The target is the ubiquitin-like modifier HUB1 from Dothideomycetes fungi. The binder, an antibody Fv, sits on a site made of strands, one face of a helix and nearby loops. Every structure and every effect described here is computed, not measured.

Target sequence: MIIVTVNDRLGTKAQIPCLASDSVKAFKAMVAAHIGRAPHEIMLKRQGERPFKDVLSLEDYGVSHGVQLDLELDTGD

Starting design: VH: QVQLVQSGAEVKKPGASVKVSCKAFGYTSSIVRIHWVRQAPGQGLEWVGWINMNRDDTRYAQKFQGRVTMTRDTSISTAYMELSRLRSDDTAVYYCARTDTTLAFSLGSWGQGTMVTVSS VL: DIQMTQSPSSVSASVGDRVTIACQASQYVYYFVNWYQQRPGKAPQLLIYAVIFLASGVPSRFSGSGSGTDFTLTINSLQPEDFATYYCQQNGYSPYTFGGGTKLEIK

Co-folded model of the target and the binder:
């Protein structure tokens, strides 16, 4: 079990308990539920990179304990 | 550090309503949700619901649907819980508590509690 | 709703003992399980969040463990201030339900 920090662009930091083997899809569902969003409304990424793909796992992206990810809203803008 | 201070004890008759306040002091910019949890004398903790302090969003436990209303006044950093059509089994201490996103959305800060007594 | 079944409901123990308290969720809650300590006449206080992590200021004699639906709070070498009631809680899915509590009493 690991902790991943998600940072939004408005200054909120949230710590999310998960498994490195969790899919990005499952991880986004956990985050979305706790912030009052639908999973399709959010994107996970590292700064300067493309958003994580839902079908891959956190470990496919090298996510381990204490990693920080950017959380962005997918508003179509 | 956030401190939560609740309104004072209340004595009510069956059929009445009660409104309990919970005021946040200190650094309040990170407050997202205020939860309400009650505890009948000698009993365990019972989750009542939460209110989002940043937008009109609430969630209530099924048991309280139709009798509980949670509101907020962001200008004074205060949350309210109103429970209507009181009955004797609503006698309890009512706590407010704040979620902490850096503690995996656990309840990291609690108010001192408000005793509500419902008696004929 | 997700039920949190906590056992035992009470424990008598001596200073220096090791105590284990169990909590079982009726459904999978990921790792969103917390433990609270409540001393008599006081509000609850967060003890452990996300199954295993100690809240600030909590002594290392407290530990949490578990996965799936089965979770455990362990207190190694009980101290006089540890005699209180302990509650588990899940916050994976609304409503965020509490266990029934475990009262830890001095023997």
């Amino acid at each position: 079990m690991i902790i991943v920090t998600v940072n939004d662009r408005l200054g909120t930091k949230a710590q999310i308990p998960c498994l490195a083997s969790d899919s990005v899809k499952a991880f986004k569902a956990m985050v979305a539920a706790h912030i009052g969003r639908a999973p399709h409304e959010i994107m996970l990424k590292r700064q300067g990179e493309r958003p994580f793909k839902d079908v891959l796992s956190l470990e496919d992206y090298g996510v381990s304990h204490g990693v920080q990810l950017d959380l962005e809203l997918d508003t179509g803008d | 550090q956030v401190q939560l201070v609740q309104s004072g004890a209340e004595v009510k008759k069956p059929g009445a309503s009660v409104k309990v306040s919970c005021k946040a002091f200190g650094y309040t910019s990170s407050i997202v949700r205020i939860h309400w949890v009650r505890q009948a004398p000698g009993q365990g903790l019972e989750w009542v619901g939460w209110i989002n302090m940043n937008r009109d969003d609430t969630r209530y436990a099924q048991k309280f649907q139709g009798r509980v209303t949670m509101t907020r006044d962001t200008s004074i950093s205060t949350a309210y819980m109103e429970l209507s059509r009181l009955r004797s089994d609503d006698t309890a201490v009512y706590y407010c508590a704040r979620t902490d996103t850096t503690l995996a959305f656990s309840l990291g800060s609690w108010g001192q509690g408000t005793m509500v007594t419902v008696s004929s | 709703d997700i039920q949190m079944t906590q056992s035992p409901s009470s424990v008598s123990a001596s200073v220096g003992d090791r105590v284990t308290i169990a909590c079982q969720a009726s459904q999978y809650v990921y790792y969103f399980v917390n433990w609270y300590q409540q001393r008599p006449g006081k509000a609850p206080q967060l003890l452990i969040y996300a199954v295993i992590f100690l809240a600030s200021g909590v002594p290392s004699r407290f530990s949490g463990s578990g996965s799936g639906t089965d979770f455990t709070l362990t207190i190694n070498s009980l101290q006089p201030e540890d005699f209180a009631t302990y509650y588990c809680q899940q916050n994976g899915y609304s409503p965020y339900t509490f266990g029934g509590g475990t009262k830890l009493e001095i023997k």

Numbering is sequential along each chain. Binder residues carry VH or VL, and untagged residues belong to HUB1. At the start, VH CDR3 runs along the strand at Lys13 to Pro17, while VL CDR1 reaches from Met1 across to Met30 and His34 on the helix.

The first mutant has valine in place of VL Tyr31, in CDR1, and the edit is predicted to hurt binding. Tyrosine lies against Met1, Pro17 and Leu19. Valine keeps the first two and picks up Cys18 but loses Leu19, so it is probably too short to span this largely nonpolar patch. Added contacts from VL Tyr30 to Ala26 and VL Asn91 to His34 do not compensate, and tyrosine stays.

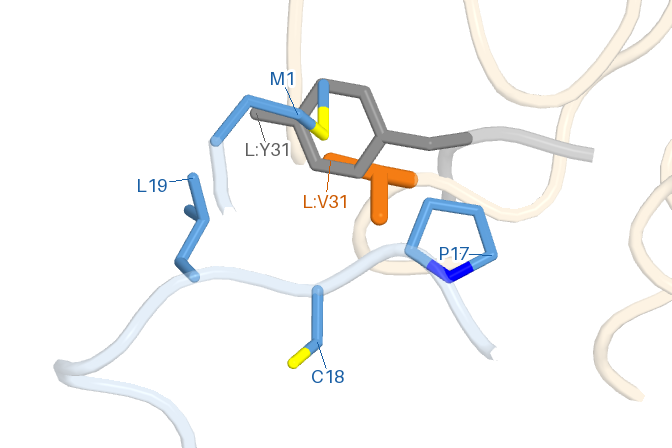
Valine (orange) in place of VL Tyr31 (gray), with target Met1, Pro17, Cys18 and Leu19 in blue. Only one of the repeated predictions is pictured each time, with dashes for its possible hydrogen bonds; a bond that most other predictions lack is treated as absent in the text.

With leucine in place of VH Phe105, in CDR3, the binder is modelled to engage HUB1 far less tightly than the baseline does. Phenylalanine bridges strand and helix, touching Ala14, Ile16 and His34. The mutant cannot be placed reliably on the target, so its contacts are unknown, but hydrophobicity without the broad ring appears insufficient. The edit is dropped.

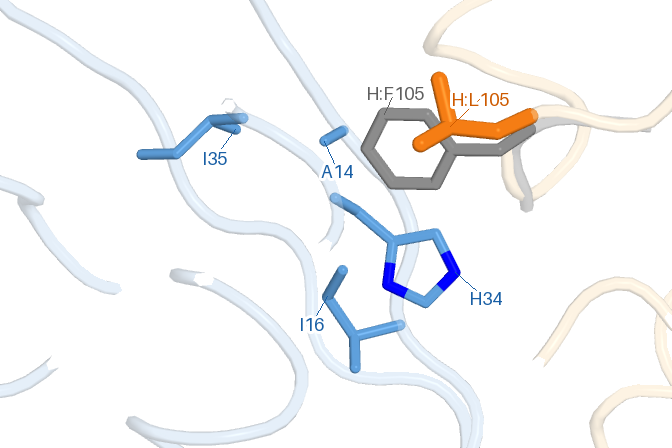
Leucine in place of VH Phe105, overlaid on the earlier design's pose, with target Ala14, Ile16, His34 and Ile35.

The mutant with glycine in place of VH Ala104 and phenylalanine in place of VL Tyr30 suffers a large loss of predicted affinity. In the baseline, the alanine rests on Pro17 and the tyrosine on Met30. Glycine removes a methyl group and may loosen VH CDR3, while phenylalanine removes a hydroxyl. No dependable bound structure emerges to separate these effects, and neither edit is kept.

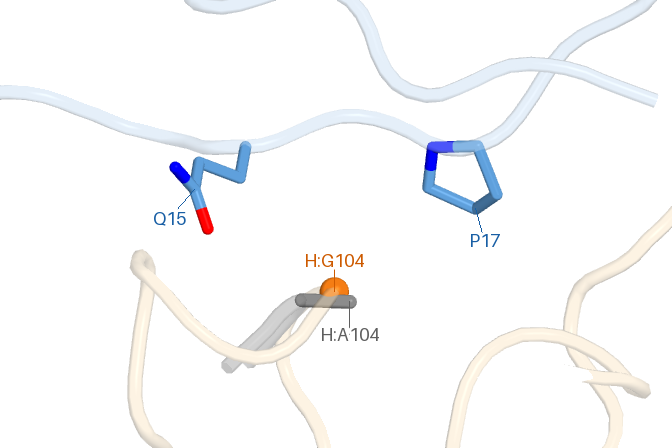
Glycine in place of VH Ala104, with target Gln15 and Pro17.

Phenylalanine in place of VL Tyr31 is predicted to help binding. The ring retains Met1, Pro17 and Leu19 and adds Cys18, suggesting that it settles more fully into the patch without its polar hydroxyl. Elsewhere, VH Arg33 now leans on His34, and VH Arg55 gains a hydrogen bond to the Gly36 backbone. This mutant becomes the baseline.

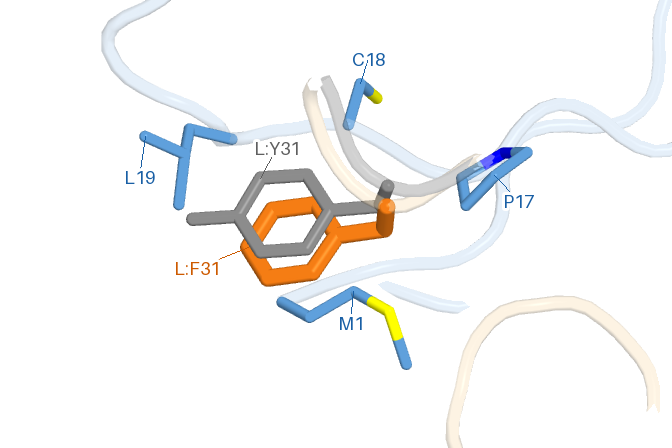
Phenylalanine in place of VL Tyr31, with target Met1, Pro17, Cys18 and Leu19.

The binder bearing asparagine in place of VH Ile31 and arginine in place of VL Tyr30 is expected to hold HUB1 more tightly than the baseline. Arginine preserves the tyrosine's contact with Met30, and its positive tip forms a salt bridge with Asp22. In VH CDR1, asparagine grazes Thr12 and Ile35, where isoleucine has no lasting contact. The salt bridge is a plausible cause, though the edits are not tested apart. Both carry forward.

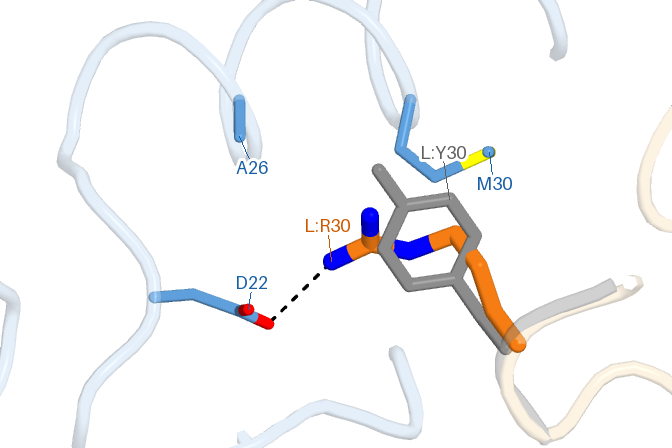
Arginine in place of VL Tyr30, with target Asp22, Ala26 and Met30.

The mutant with isoleucine in place of VH Asn31 and phenylalanine in place of VL Arg30 loses predicted affinity. Phenylalanine still covers Met30 but has no charge to pair with Asp22. Isoleucine brushes Thr12 and gives up the faint contact with Ile35. This fits a useful salt bridge, again without isolating it. The baseline stands.

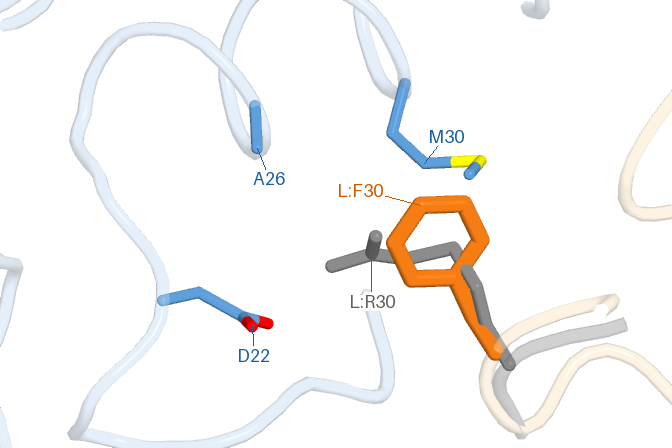
Phenylalanine in place of VL Arg30, with target Asp22, Ala26 and Met30.

Tryptophan in place of VL Phe32, in CDR1, is computed to improve binding. Phenylalanine meets Pro17, Met30 and His34, and the larger indole keeps these while reaching Ile16. Some packing disappears: VH Arg33 on His34, VH Ala104 on Pro17 and VH Phe105 on Ile16. Better filling of the space between strand and helix seems to outweigh those losses. Tryptophan joins the baseline.

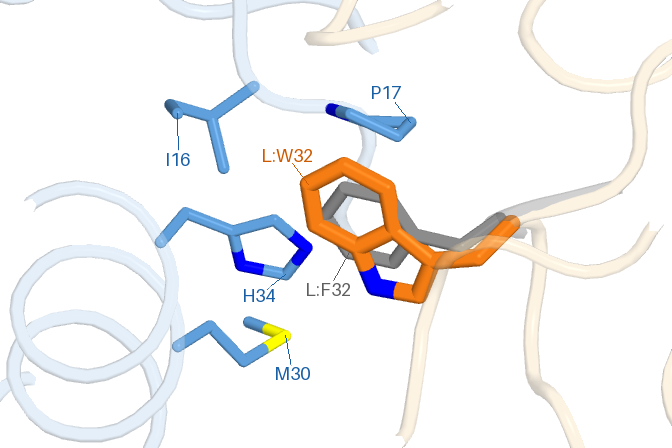
Tryptophan in place of VL Phe32, with target Ile16, Pro17, Met30 and His34.

With histidine in place of VL Phe31, the modelled binder engages the target less tightly than the baseline. Histidine holds Met1 and Leu19 but lets go of Pro17 and Cys18. A smaller, more polar ring apparently suits this surface less well, even though it is aromatic. Phenylalanine remains.

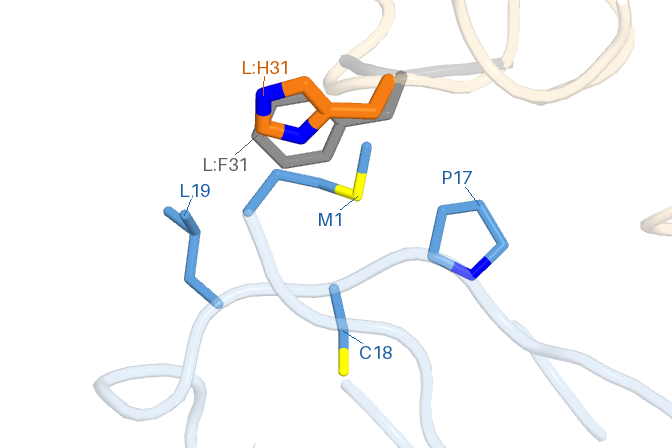
Histidine in place of VL Phe31, with target Met1, Pro17, Cys18 and Leu19.

For the mutant with valine in place of VH Ala104 and proline in place of VL Tyr49, predicted affinity falls sharply. Alanine only skims Gln15 and Pro17, whereas valine makes a backbone-to-backbone hydrogen bond with Gln15 and presses on Pro17. Proline loses the framework tyrosine's light touch on Gln15. Farther away, hydrogen bonds from VH Ser30 to Thr12 and VH Thr101 to the Lys13 backbone vanish, as does packing of VH Asn31 on Ile35. Proline may distort the framework, or valine may shift CDR3. Both are discarded.

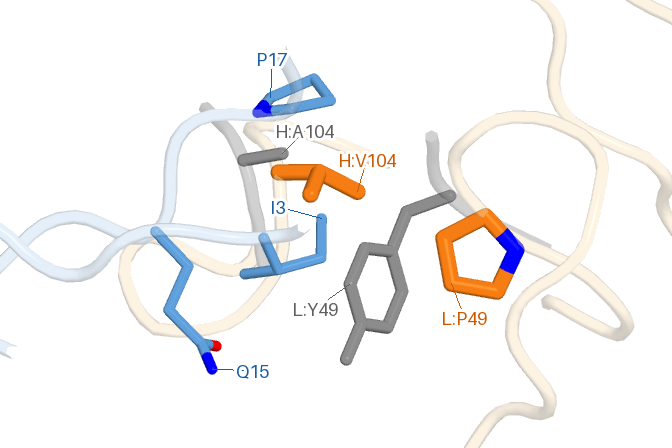
Valine in place of VH Ala104 and proline in place of VL Tyr49, with target Ile3, Gln15 and Pro17.

Phenylalanine in place of VL Gly92, together with aspartate in place of VL Ser94, seems not to matter for predicted binding. In this CDR3 loop, VL position 92 only grazes His34 before and after, and VL position 94 finds no steady partner. The added ring and charge appear to have little to act on, and neither is retained.

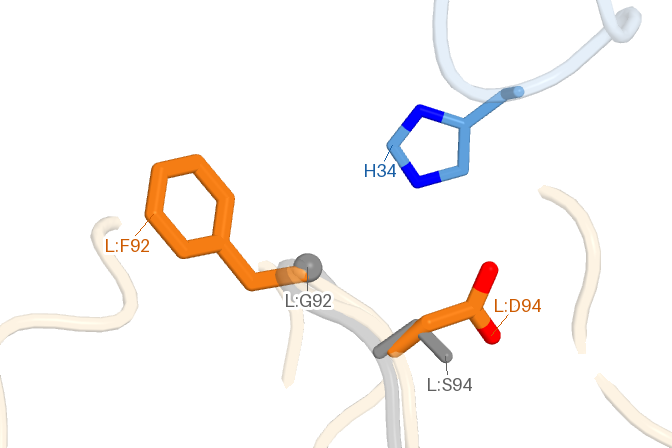
Phenylalanine in place of VL Gly92 and aspartate in place of VL Ser94, with target His34.

The binder bearing threonine in place of VH Ser30 and isoleucine in place of VL Phe53 is expected to engage HUB1 about as tightly as the baseline. Threonine keeps the hydrogen bonds to the Leu10 backbone and Thr12 side chain, loses the one to the Thr12 backbone, and adds packing against Leu10. In VL CDR2, isoleucine keeps Ile3 but loses Met1. VH Asn31 also slips off Ile35. These changes seem minor or offsetting, and the baseline is unchanged.

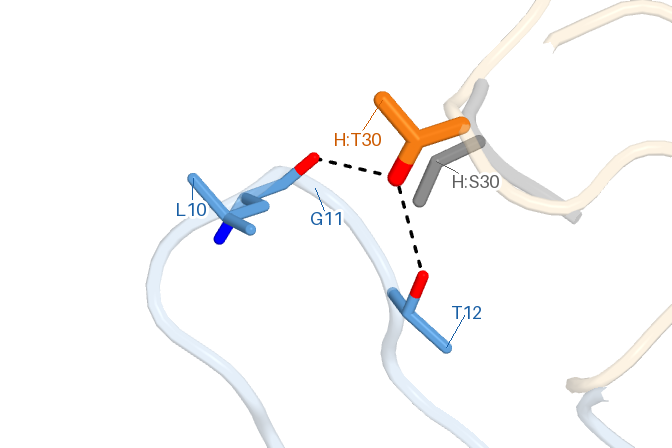
Threonine in place of VH Ser30, with target Leu10, Gly11 and Thr12.

The mutant with valine in place of VL Phe31 loses computed affinity. As before, valine touches Met1, Pro17 and Cys18 but misses Leu19, and renewed contact between VH Ala104 and Pro17 does not make up for it. Of the residues tried here, only phenylalanine covers the whole patch, which likely explains its advantage. It stays.

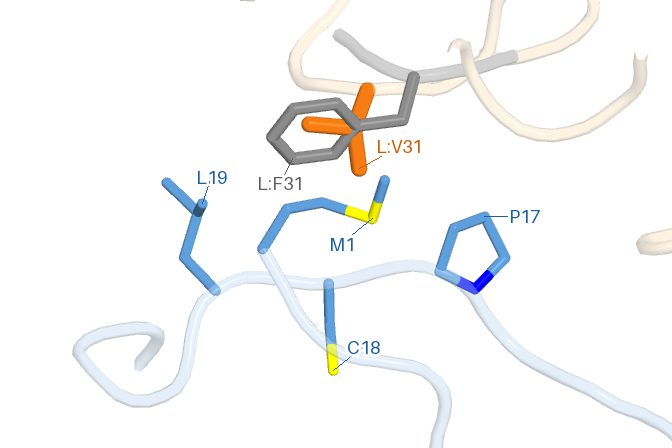
Valine in place of VL Phe31, with target Met1, Pro17, Cys18 and Leu19.

Valine in place of VH Phe105 is predicted to hurt binding severely. In this baseline the ring sits against Ala14, His34 and Ile35, while valine scarcely reaches His34. VH Asn31 also loses Ile35, and VH Arg55 and VH Thr101 lose their hydrogen bonds to the Gly36 and Lys13 backbones. The ring may therefore seat all the VH loops on the target. The edit is dropped.

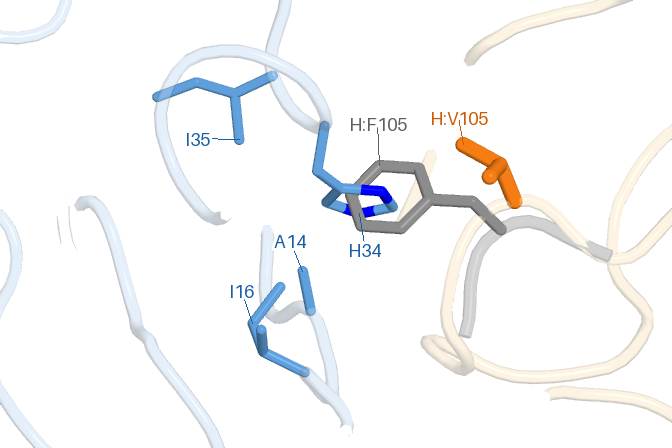
Valine in place of VH Phe105, with target Ala14, Ile16, His34 and Ile35.

With tyrosine in place of VH Thr101, in CDR3, the binder is modelled to grip less tightly than the baseline. Tyrosine keeps the Ala14 contact and the backbone pairing with Gln15, but trades the hydrogen bond to the Lys13 backbone for packing on Thr12. Although VH Phe105 regains Ile16, the strand seems better served by a hydroxyl held close to the binder's main chain. Threonine remains.

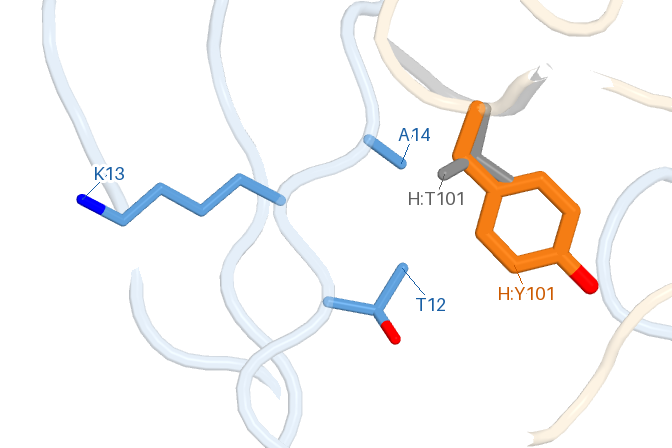
Tyrosine in place of VH Thr101, with target Thr12, Lys13 and Ala14.

The mutant with only threonine in place of VH Ser30 roughly keeps its predicted affinity. Threonine still hydrogen-bonds to Thr12 but lacks serine's bonds to the Leu10 and Thr12 backbones, which thus appear to add little. This also suggests that the earlier isoleucine at VL position 53 is close to neutral. Serine stays.

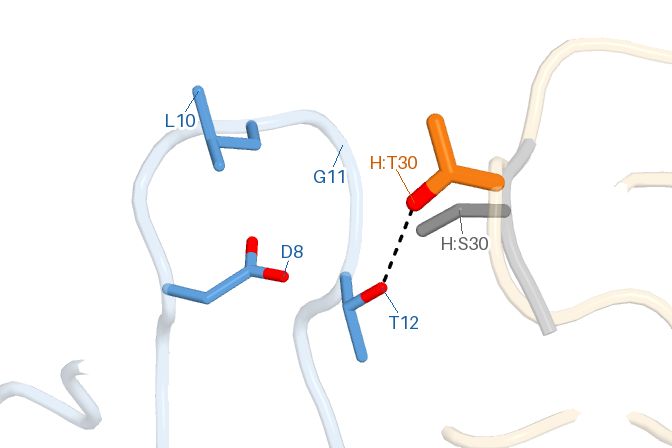
Threonine in place of VH Ser30, with target Asp8, Leu10, Gly11 and Thr12.

The best design overall carries VH Asn31, VL Arg30, VL Phe31 and VL Trp32. It is predicted to bind far better than the starting design, and its interface is modelled with confidence.

Final design: VH: QVQLVQSGAEVKKPGASVKVSCKAFGYTSSNVRIHWVRQAPGQGLEWVGWINMNRDDTRYAQKFQGRVTMTRDTSISTAYMELSRLRSDDTAVYYCARTDTTLAFSLGSWGQGTMVTVSS VL: DIQMTQSPSSVSASVGDRVTIACQASQYVRFWVNWYQQRPGKAPQLLIYAVIFLASGVPSRFSGSGSGTDFTLTINSLQPEDFATYYCQQNGYSPYTFGGGTKLEIK

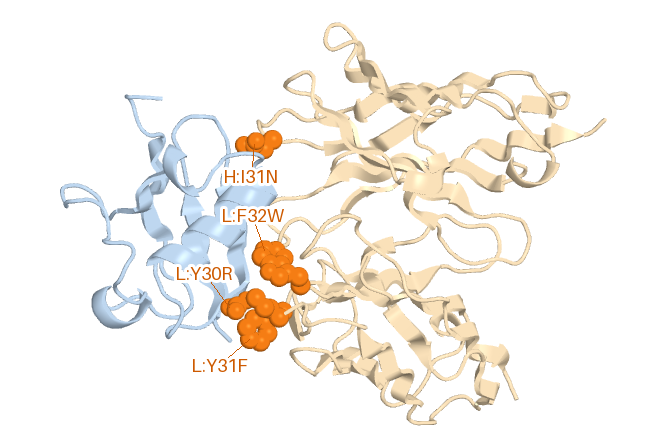
The final complex, with HUB1 pale blue, the binder pale orange and side chains that differ from the start as orange spheres.

Against HUB1, the predictions favor large aromatic side chains on the nonpolar surface of strand and helix: VH Phe105 against Ala14, His34 and Ile35, VL Trp32 against Ile16, Pro17, Met30 and His34, and VL Phe31 across Met1 and Pro17 to Leu19. Around these, they favor a short hydroxyl-bearing residue, VH Thr101, bonded to the strand backbone. They also favor a long, positive VL Arg30 near Asp22, with the caveat that its gain is seen only alongside VH Asn31.

They disfavor smaller aliphatic residues at VH position 105, shorter or more polar ones at VL position 31, and bulky tyrosine at VH position 101. Changes to VH Ala104 and a proline at VL position 49 warrant caution, although that evidence comes from paired edits. VH position 30 and VL positions 53, 92 and 94 tolerate the edits tried, with no predicted gain.